The target was the quinol monooxygenase YgiN from Bacillales, or possibly one domain of it.

Target sequence: MLTIIAKMIAKEGKEEETFQVLKKLIKPTQEEDGNILYNLHRQPDNPKAFFFYEVWASEEAFQAHTQSEHILRYREKMSDLLDEREVYPLSKID

The site combined a strand running from Asp83 to Pro89 with neighbouring helical residues, including Glu59, Phe62, Gln63, Thr66 and Arg75. It offered exposed backbone, charged side chains and a nonpolar patch around Phe62, Val87 and Pro89. The binder was a nanobody, numbered here sequentially along its chain.

Starting nanobody: QVQLVESGGGLVQVGGSLRLSCVVSGSIGRLYVMGWYRQAPGKRREMVADIYFFDSAFYAGSVKGRFTISRDNAKKTSYLQMNNVKPEDTGVYYCRLISSGSYWGQGTQVTVSS

Backbone model:
């Protein structure tokens, strides 16, 4: 299993547009083979900060996700919407 | 310690090509993301491209179709191939690694001249 934390910081004045774009990713991603969890979070005291918490059955499932139509469309908009993007691939400790 | 060293910057004519390299030293896990960012004078650092641990690459709209990011996992090296460069591509280019932490290189200058 693969855990992903993705952090996105919207450009000033782009907070609402960013929210709407990211929100549209949720349902298509949850319908992908191998998606276990895909949740969008917003930082309470920073309206520009958005986080995806993701769990994937395999690295291959996540790789397929990064090539999906809905992700490729989002990527085309990313430079106009975001100041920063960070993606952390994680292993669960237990 | 993890360190990133960029190379390959310099002067390039409009419409020309340049290849940047970023070598990672130190111990890193198998799952990492490498990226390239740039900063023009007086502007914020902006993402240019990144490449995931399975070689899925993503590009800023301003460089898509002109720049190609790649990596060589055996050499722990990322490459940014810059083709058909434009004056707006001028800036300091930074390599970034995201693994157990977020690491930056010192930057390499690219100057596009007419």
């Amino acid at each position: 299993m693969l855990t992903i934390i993705a952090k996105m910081i919207a450009k000033e004045g782009k907070e609402e547009e960013t929210f709407q774009v990211l929100k549209k990713l949720i349902k298509p991603t949850q319908e992908e083979d191998g998606n276990i969890l895909y949740n969008l979070h917003r930082q309470p005291d920073n309206p520009k900060a958005f986080f995806f918490y993701e769990v994937w059955a395999s690295e291959e499932a996540f790789q397929a996700h990064t090539q999906s139509e809905h992700i490729l469309r989002y990527r085309e908009k990313m430079s106009d919407l975001l100041d920063e993007r960070e993606v952390y691939p994680l292993s669960k400790i237990d | 310690q993890v360190q990133l060293v960029e190379s390959g910057g310099g002067l390039v004519q409009v419409g020309g090509s340049l290849r940047l390299s970023c070598v990672v030293s130190g111990s890193i896990g198998r799952l990492y993301v490498m990226g390239w960012y740039r900063q023009a004078p007086g502007k914020r650092r902006e993402m240019v491209a990144d490449i995931y641990f399975f070689d899925s690459a993503f590009y800023a709209g301003s460089v898509k179709g002109r720049f190609t990011i790649s990596r060589d996992n055996a050499k722990k090296t990322s490459y940014l191939q810059m083709n058909n460069v434009k004056p707006e591509d001028t800036g300091v280019y930074y390599c970034r690694l995201i693994s157990s932490g977020s690491y930056w290189g010192q930057g390499t200058q690219v100057t596009v001249s007419s």

Initially, the nanobody's CDR2 loop lay against the helices and the nonpolar patch, while CDR1, CDR3 and framework residues met the strand. All structures and effects on binding were computed rather than measured, so they may be mistaken. Each mutant was made from the current lead, the best design up to that point, and compared with it. Every replacement was in the nanobody.

## Mutant 1: positions 52 and 57

With Tyr52→Trp and Ala57→Thr, both in CDR2, the nanobody was predicted to bind better. Tyr52 had rested on target Phe62, Thr66 and Val87 and hydrogen-bonded to Arg85. Tryptophan gave up Thr66 and that bond, packing against Arg85 instead, while Thr57 only grazed the target. Neither replacement could be credited separately, and both entered the current lead.

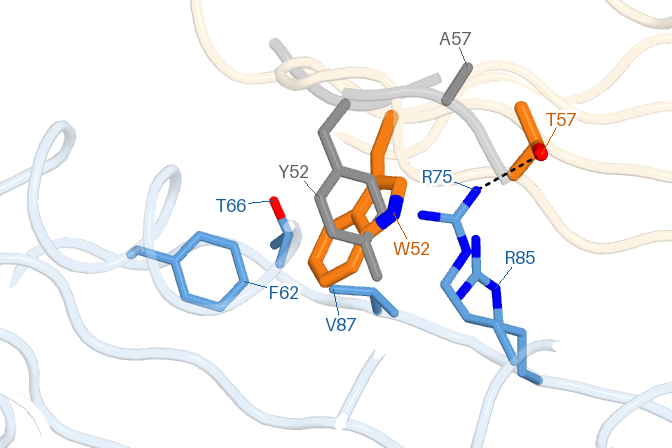
Tyr52→Trp and Ala57→Thr near target Phe62, Arg85 and Val87, with old side chains gray, new ones orange and target residues blue. In every panel, a dashed line is a polar contact in that particular model; some don't hold up in repeat predictions, and the text doesn't count them.

## Mutant 2: position 52

Trp52→Met made the modelled interaction much stronger. Methionine kept the contacts with target Phe62 and Val87 but left Arg85. Meanwhile, framework Tyr37 and Met47 formed hydrogen bonds to the target backbone at Arg85 and Asp83, respectively. A slim, flexible side chain may have filled the nonpolar patch while letting the framework settle against the strand. Met52 was carried forward.

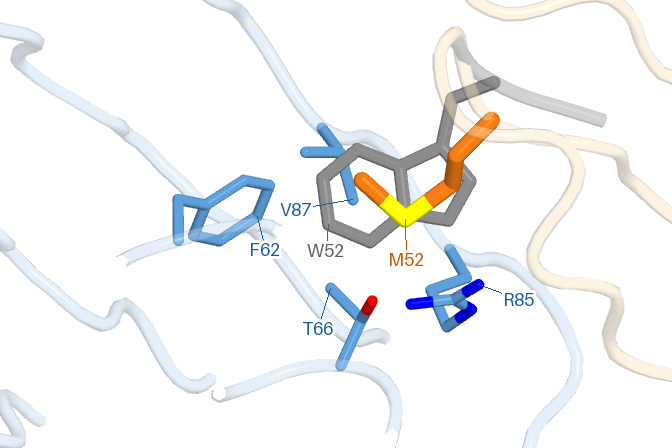
Trp52→Met with target Phe62, Thr66, Arg85 and Val87.

## Mutant 3: position 33

The CDR1 replacement Val33→His ranked lower. Valine had simply packed against target Val87, whereas histidine also reached Glu86 and hydrogen-bonded to the Val87 backbone. These added contacts did not explain the decline, although a rigid ring may have been awkward so close to the strand. The current lead kept valine.

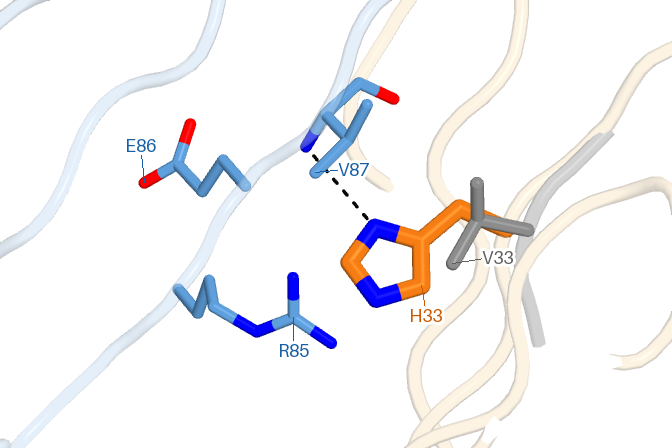
Val33→His beside target Arg85, Glu86 and Val87.

## Mutant 4: positions 33 and 53

The modelled interface improved with Val33→Gln and Phe53→Trp. Gln33 hydrogen-bonded to the target backbone at Arg85 and Val87 and packed against Glu86 and Val87. Its amide, able to both donate and accept hydrogen bonds, seemed well suited to an exposed strand. In CDR2, Trp53 retained phenylalanine's contacts with target Phe62 and Pro89 and extended to Leu2. This pair joined the current lead, with their separate contributions unresolved.

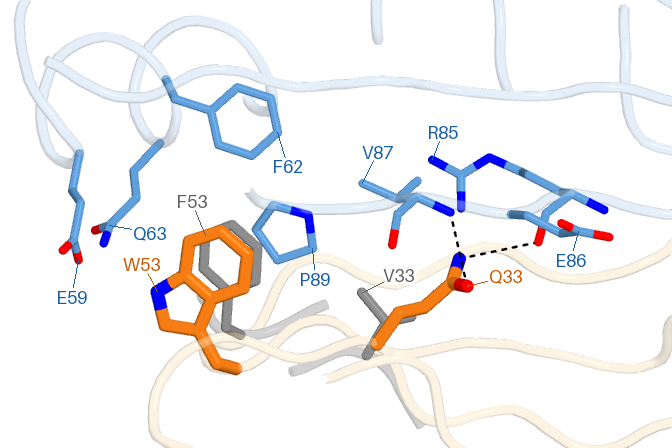
Val33→Gln and Phe53→Trp with target Phe62, Arg85, Val87 and Pro89.

## Mutant 5: positions 32 and 56

Tyr32→Asp with Ser56→Asn left the modelled interaction essentially unchanged. Asn56 preserved serine's hydrogen bond to target Arg75, suggesting that either small polar residue could serve. In CDR1, Asp32 sat more closely against target Pro89 than tyrosine had, but neighbouring Leu31 lost its own contact there. Neither replacement was kept.

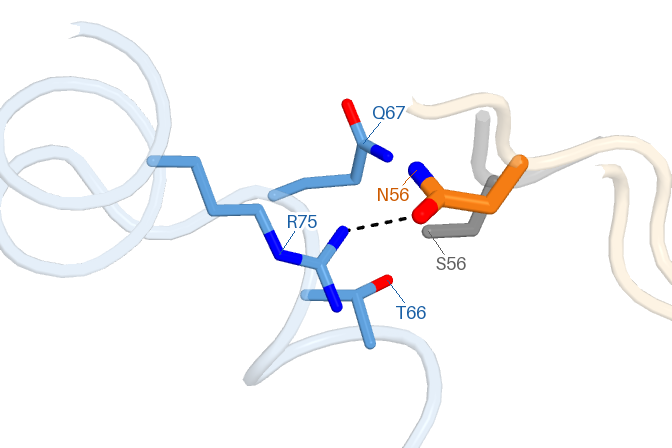
Ser56→Asn near target Thr66, Gln67 and Arg75.

## Mutant 6: positions 53 and 54

A nanobody carrying Trp53→Met and Phe54→Lys was predicted to bind worse. Met53 touched target Phe62 and Gln63 but no longer Leu2 or Pro89. Phe54 had covered target Phe62, Gln63 and Thr66, whereas lysine found no stable partner. Exchanging broad rings for flexible chains probably cost packing, though either replacement could have been responsible. Both were dropped.

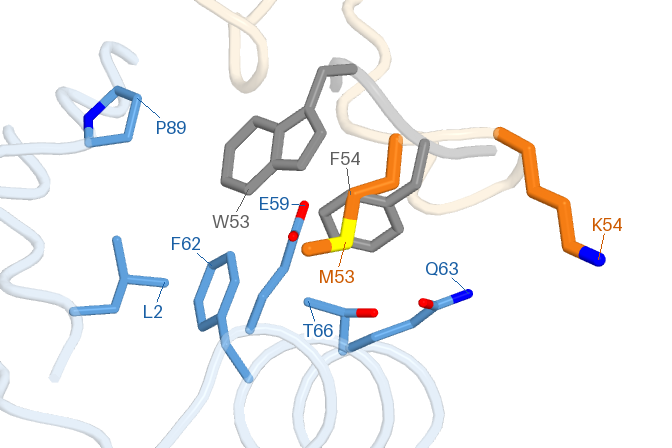
Trp53→Met and Phe54→Lys with target Leu2, Phe62, Gln63, Thr66 and Pro89.

## Mutant 7: position 31

After Leu31→Ile in CDR1, the modelled interface deteriorated sharply. Leucine had packed against target Pro89, but its isomer made no lasting contact. Gln33 also lost its packing on the strand, and Trp53 left target Leu2. Isoleucine branches nearer the backbone, which may have disturbed the loop and its neighbours despite the similar hydrophobicity. Leucine stayed.

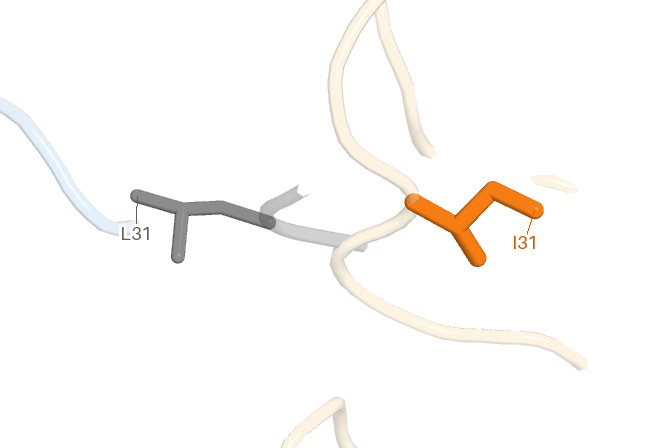
Leu31→Ile, with the old binder laid onto the new pose and no target residue close enough to draw.

## Mutant 8: position 53

Reversing an earlier replacement, Trp53→Phe weakened the modelled interaction. Phenylalanine still met target Phe62 and Pro89 and picked up Ile4 and Val87, but lost Leu2. Nearby, Phe54 slipped off target Thr66. This single change showed that tryptophan itself contributed in the current lead, perhaps because its larger ring spanned the patch more fully, and it was retained.

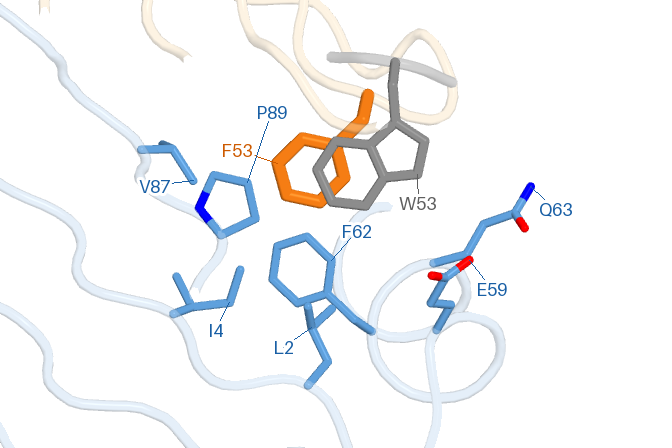
Trp53→Phe among target Leu2, Ile4, Phe62, Val87 and Pro89.

## Mutant 9: positions 33 and 54

Combining Gln33→Ile with Phe54→Asn gave a mutant that ranked lower. Isoleucine packed against target Val87 and Pro89, but its hydrocarbon side chain could not reproduce glutamine's bonds to the backbone. Asn54 only brushed the helical surface that phenylalanine had covered. Either loss could have mattered, and the current lead stood.

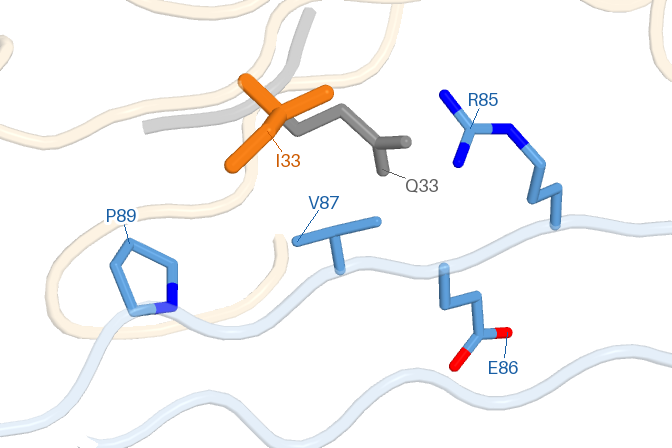
Gln33→Ile beside target Arg85, Glu86, Val87 and Pro89.

## Mutant 10: positions 54 and 98

Phe54→Arg together with Ile98→Lys was predicted to bind far worse. Previously, Phe54 had rested on the helix bearing target Phe62, and Ile98 of CDR3 on target Glu86 and Tyr88. The mutant could not be placed reliably, so its contacts were unknown. Charged side chains may have been poor substitutes at these packing positions, and neither was adopted.

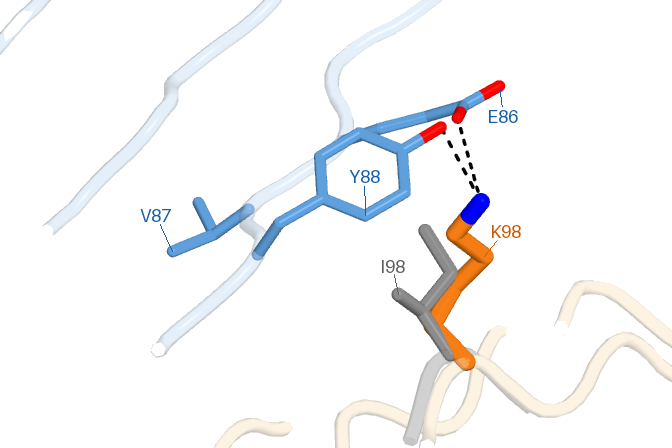
Ile98→Lys with target Glu86, Val87 and Tyr88.

## Mutant 11: positions 53 and 58

The modelled interaction weakened with Trp53→Tyr and Phe58→Tyr. Tyr53 hydrogen-bonded to target Glu59 and kept Pro89, but left Leu2 and Phe62. Phe58, in CDR2, had packed against target Arg75, Met78, Ser79 and Arg85; tyrosine lay against Tyr74, Arg75 and Arg85 and bonded to the Met78 backbone. The new hydrogen bonds apparently failed to make up for the altered packing, and the pair was set aside.

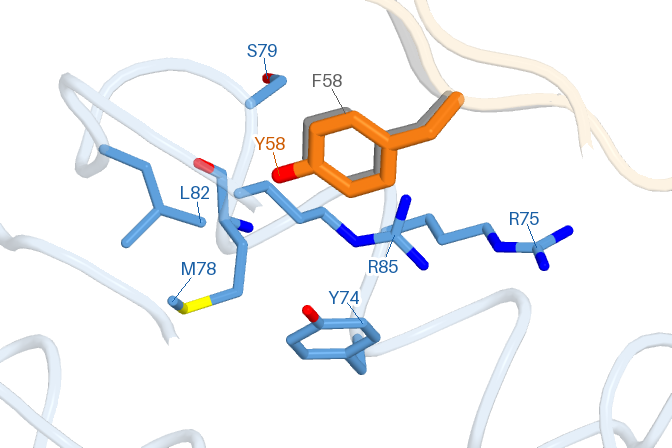
Phe58→Tyr among target Tyr74, Arg75, Met78, Ser79 and Arg85.

## Mutant 12: positions 54 and 56

With Phe54→Asp and Ser56→Gly, the modelled interface deteriorated. Aspartate touched target Gln63 and hydrogen-bonded to Thr66, but lost Phe62. Glycine, lacking serine's hydroxyl, gave up the bond to target Arg75. Reduced nonpolar cover and the missing polar contact were both plausible causes. The current lead was unchanged.

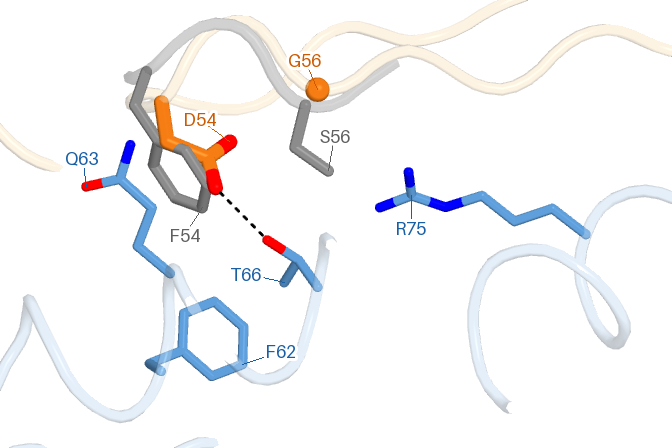
Phe54→Asp and Ser56→Gly with target Phe62, Gln63, Thr66 and Arg75.

## Mutant 13: positions 54 and 58

Phe54→Leu plus Phe58→Met ranked much lower. Leu54 met target Gln63 and Gln67, leaving Phe62 and Thr66, while Met58 kept Met78 and Arg85 and added Glu84 but lost Arg75 and Ser79. The whole nanobody shifted, and Tyr37 lost its bond to the target backbone. Hydrophobicity alone seemed insufficient, and the flat rings may have helped set the orientation. Both phenylalanines remained.

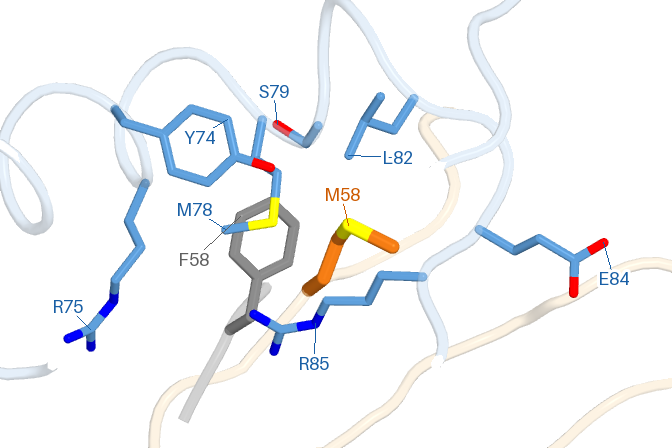
Phe58→Met near target Arg75, Met78, Ser79, Glu84 and Arg85.

## Mutant 14: positions 33 and 53

Gln33→His and Trp53→Ile together made the modelled interaction far weaker. Histidine kept the hydrogen bond to the target backbone at Val87 but not at Arg85. Isoleucine held target Phe62 and Pro89 without reaching Leu2. The result agreed with the earlier declines on introducing His33 or shrinking Trp53, though it could not divide the cost between them. Neither was carried forward.

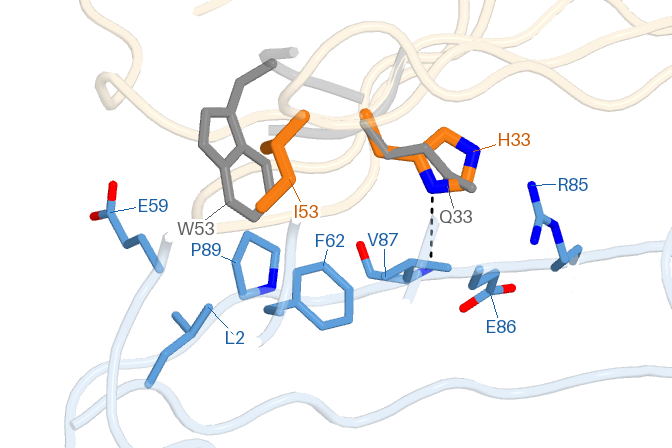
Gln33→His and Trp53→Ile with target Leu2, Phe62, Arg85, Val87 and Pro89.

## Mutant 15: positions 54 and 58

The mutant with Phe54→Asp and Phe58→Pro was predicted to bind much worse. No dependable arrangement of the complex emerged, leaving no new contacts to interpret. Both rings had packed against the target's helices, and proline might additionally have distorted the nanobody's backbone. The mutant was discarded.

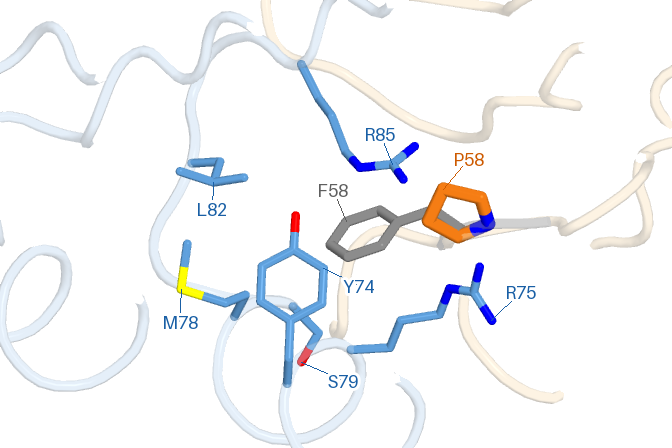
Phe58→Pro laid onto the earlier design's pose, near target Arg75, Met78, Ser79 and Arg85.

## Mutant 16: positions 58 and 102

Under Phe58→Ser and Ser102→Asp, the modelled interface deteriorated greatly. The small Ser58 barely reached target Met78 and Arg85. In CDR3, Ser102 had only skimmed target Tyr88, but aspartate brought a negative charge close to target Glu86. Lost packing and charge repulsion could both have contributed, and the current lead kept its residues.

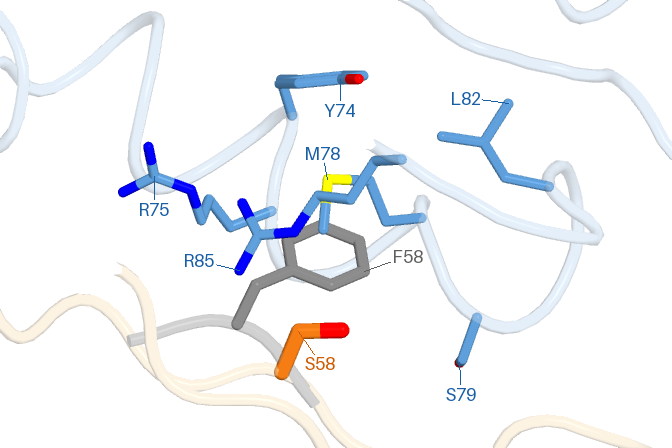
Phe58→Ser with target Arg75, Met78, Ser79 and Arg85.

## Mutant 17: positions 58 and 98

Phe58→Gln with Ile98→Val ranked far below the current lead. Glutamine packed against target Arg75 and Arg85 and hydrogen-bonded to the latter, but lost Met78 and Ser79. Valine preserved isoleucine's contacts with target Glu86 and Tyr88. The missing ring therefore looked the likelier cause, although it was not tested alone. Neither replacement was retained.

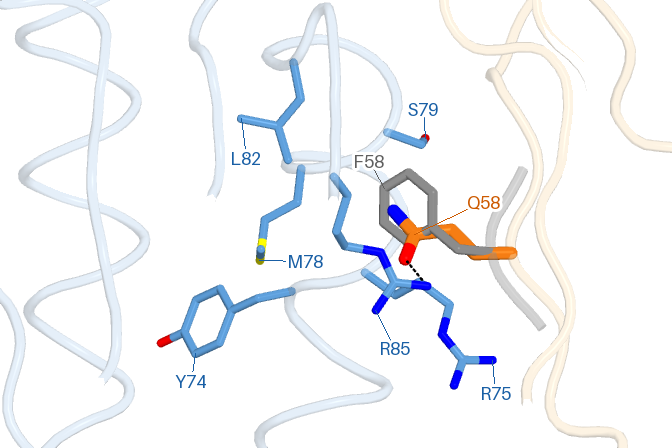
Phe58→Gln among target Arg75, Met78, Ser79 and Arg85.

## Mutant 18: positions 50 and 59

The CDR2 pair Asp50→Ser and Tyr59→His greatly weakened the modelled interaction. Asp50 had formed a salt bridge with target Arg85, which neutral serine scarcely touched. His59 gained a hydrogen bond through its backbone to target Ser79, but the nanobody shifted and Tyr37 lost its bond to the strand. The salt bridge may have anchored the binding orientation. The pair was rejected.

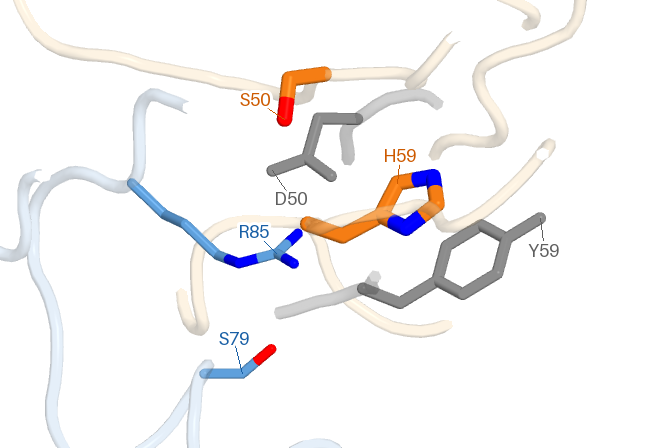
Asp50→Ser and Tyr59→His with target Ser79 and Arg85.

## Mutant 19: position 33

Gln33→Glu was predicted to bind far worse. Glutamate kept the packing and the bond to the backbone of target Val87, and even formed a salt bridge with Arg85, but lost the bond to that residue's backbone. A carboxylate cannot donate a hydrogen bond as an amide does, and its charge may have been unwelcome beside target Glu86. Glutamine stayed.

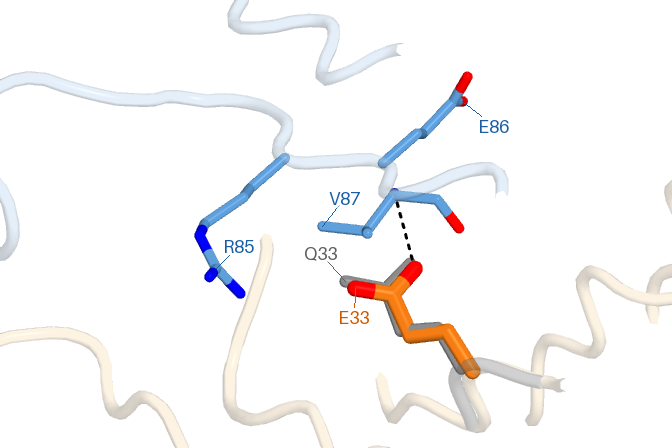
Gln33→Glu beside target Arg85, Glu86 and Val87.

## The final design and the target's preferences

The best design overall was mutant 4, carrying Val33→Gln, Tyr52→Met, Phe53→Trp and Ala57→Thr. It was predicted to bind far better than the starting nanobody, and its interface was modelled with confidence.

Final nanobody: QVQLVESGGGLVQVGGSLRLSCVVSGSIGRLYQMGWYRQAPGKRREMVADIMWFDSTFYAGSVKGRFTISRDNAKKTSYLQMNNVKPEDTGVYYCRLISSGSYWGQGTQVTVSS

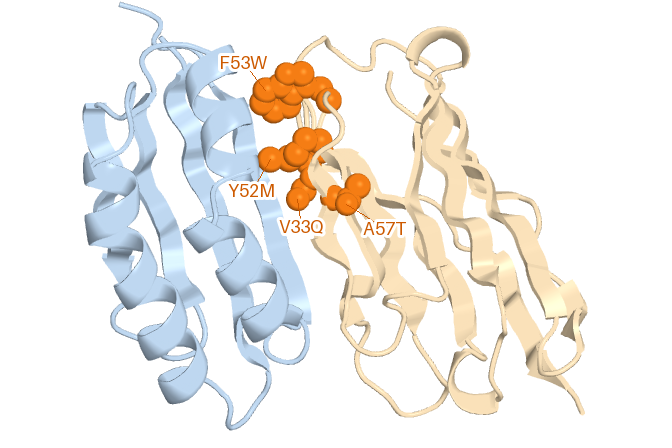
The final complex, with the target pale blue, the binder pale orange and side chains that differ from the start as orange spheres.

On the target's nonpolar patch, the predictions favored complementary shapes: flexible Met52 against Phe62 and Val87, broad Trp53 across Leu2, Phe62 and Pro89, and Leu31 against Pro89. On the helices they favored phenylalanine at nanobody positions 54 and 58, though neither was ever changed alone, and a small polar residue at 56 facing target Arg75.

Along the target's strand, they favored neutral Gln33 bonding to the backbone, supported by framework Tyr37 and Met47. The final model also paired nanobody Asp50 with target Arg85, and placed nanobody Arg96 and Ile98 against target Glu86.

The predictions argued against isoleucine at nanobody position 31, histidine or glutamate at 33, a bulky ring at 52 and smaller residues at 53. Designs that gave up Asp50 or either phenylalanine, or added negative charge near target Glu86, also ranked lower. Above all, they favored preserving close packing and bonds to the strand's backbone over trading these for a new salt bridge or hydrogen bond elsewhere.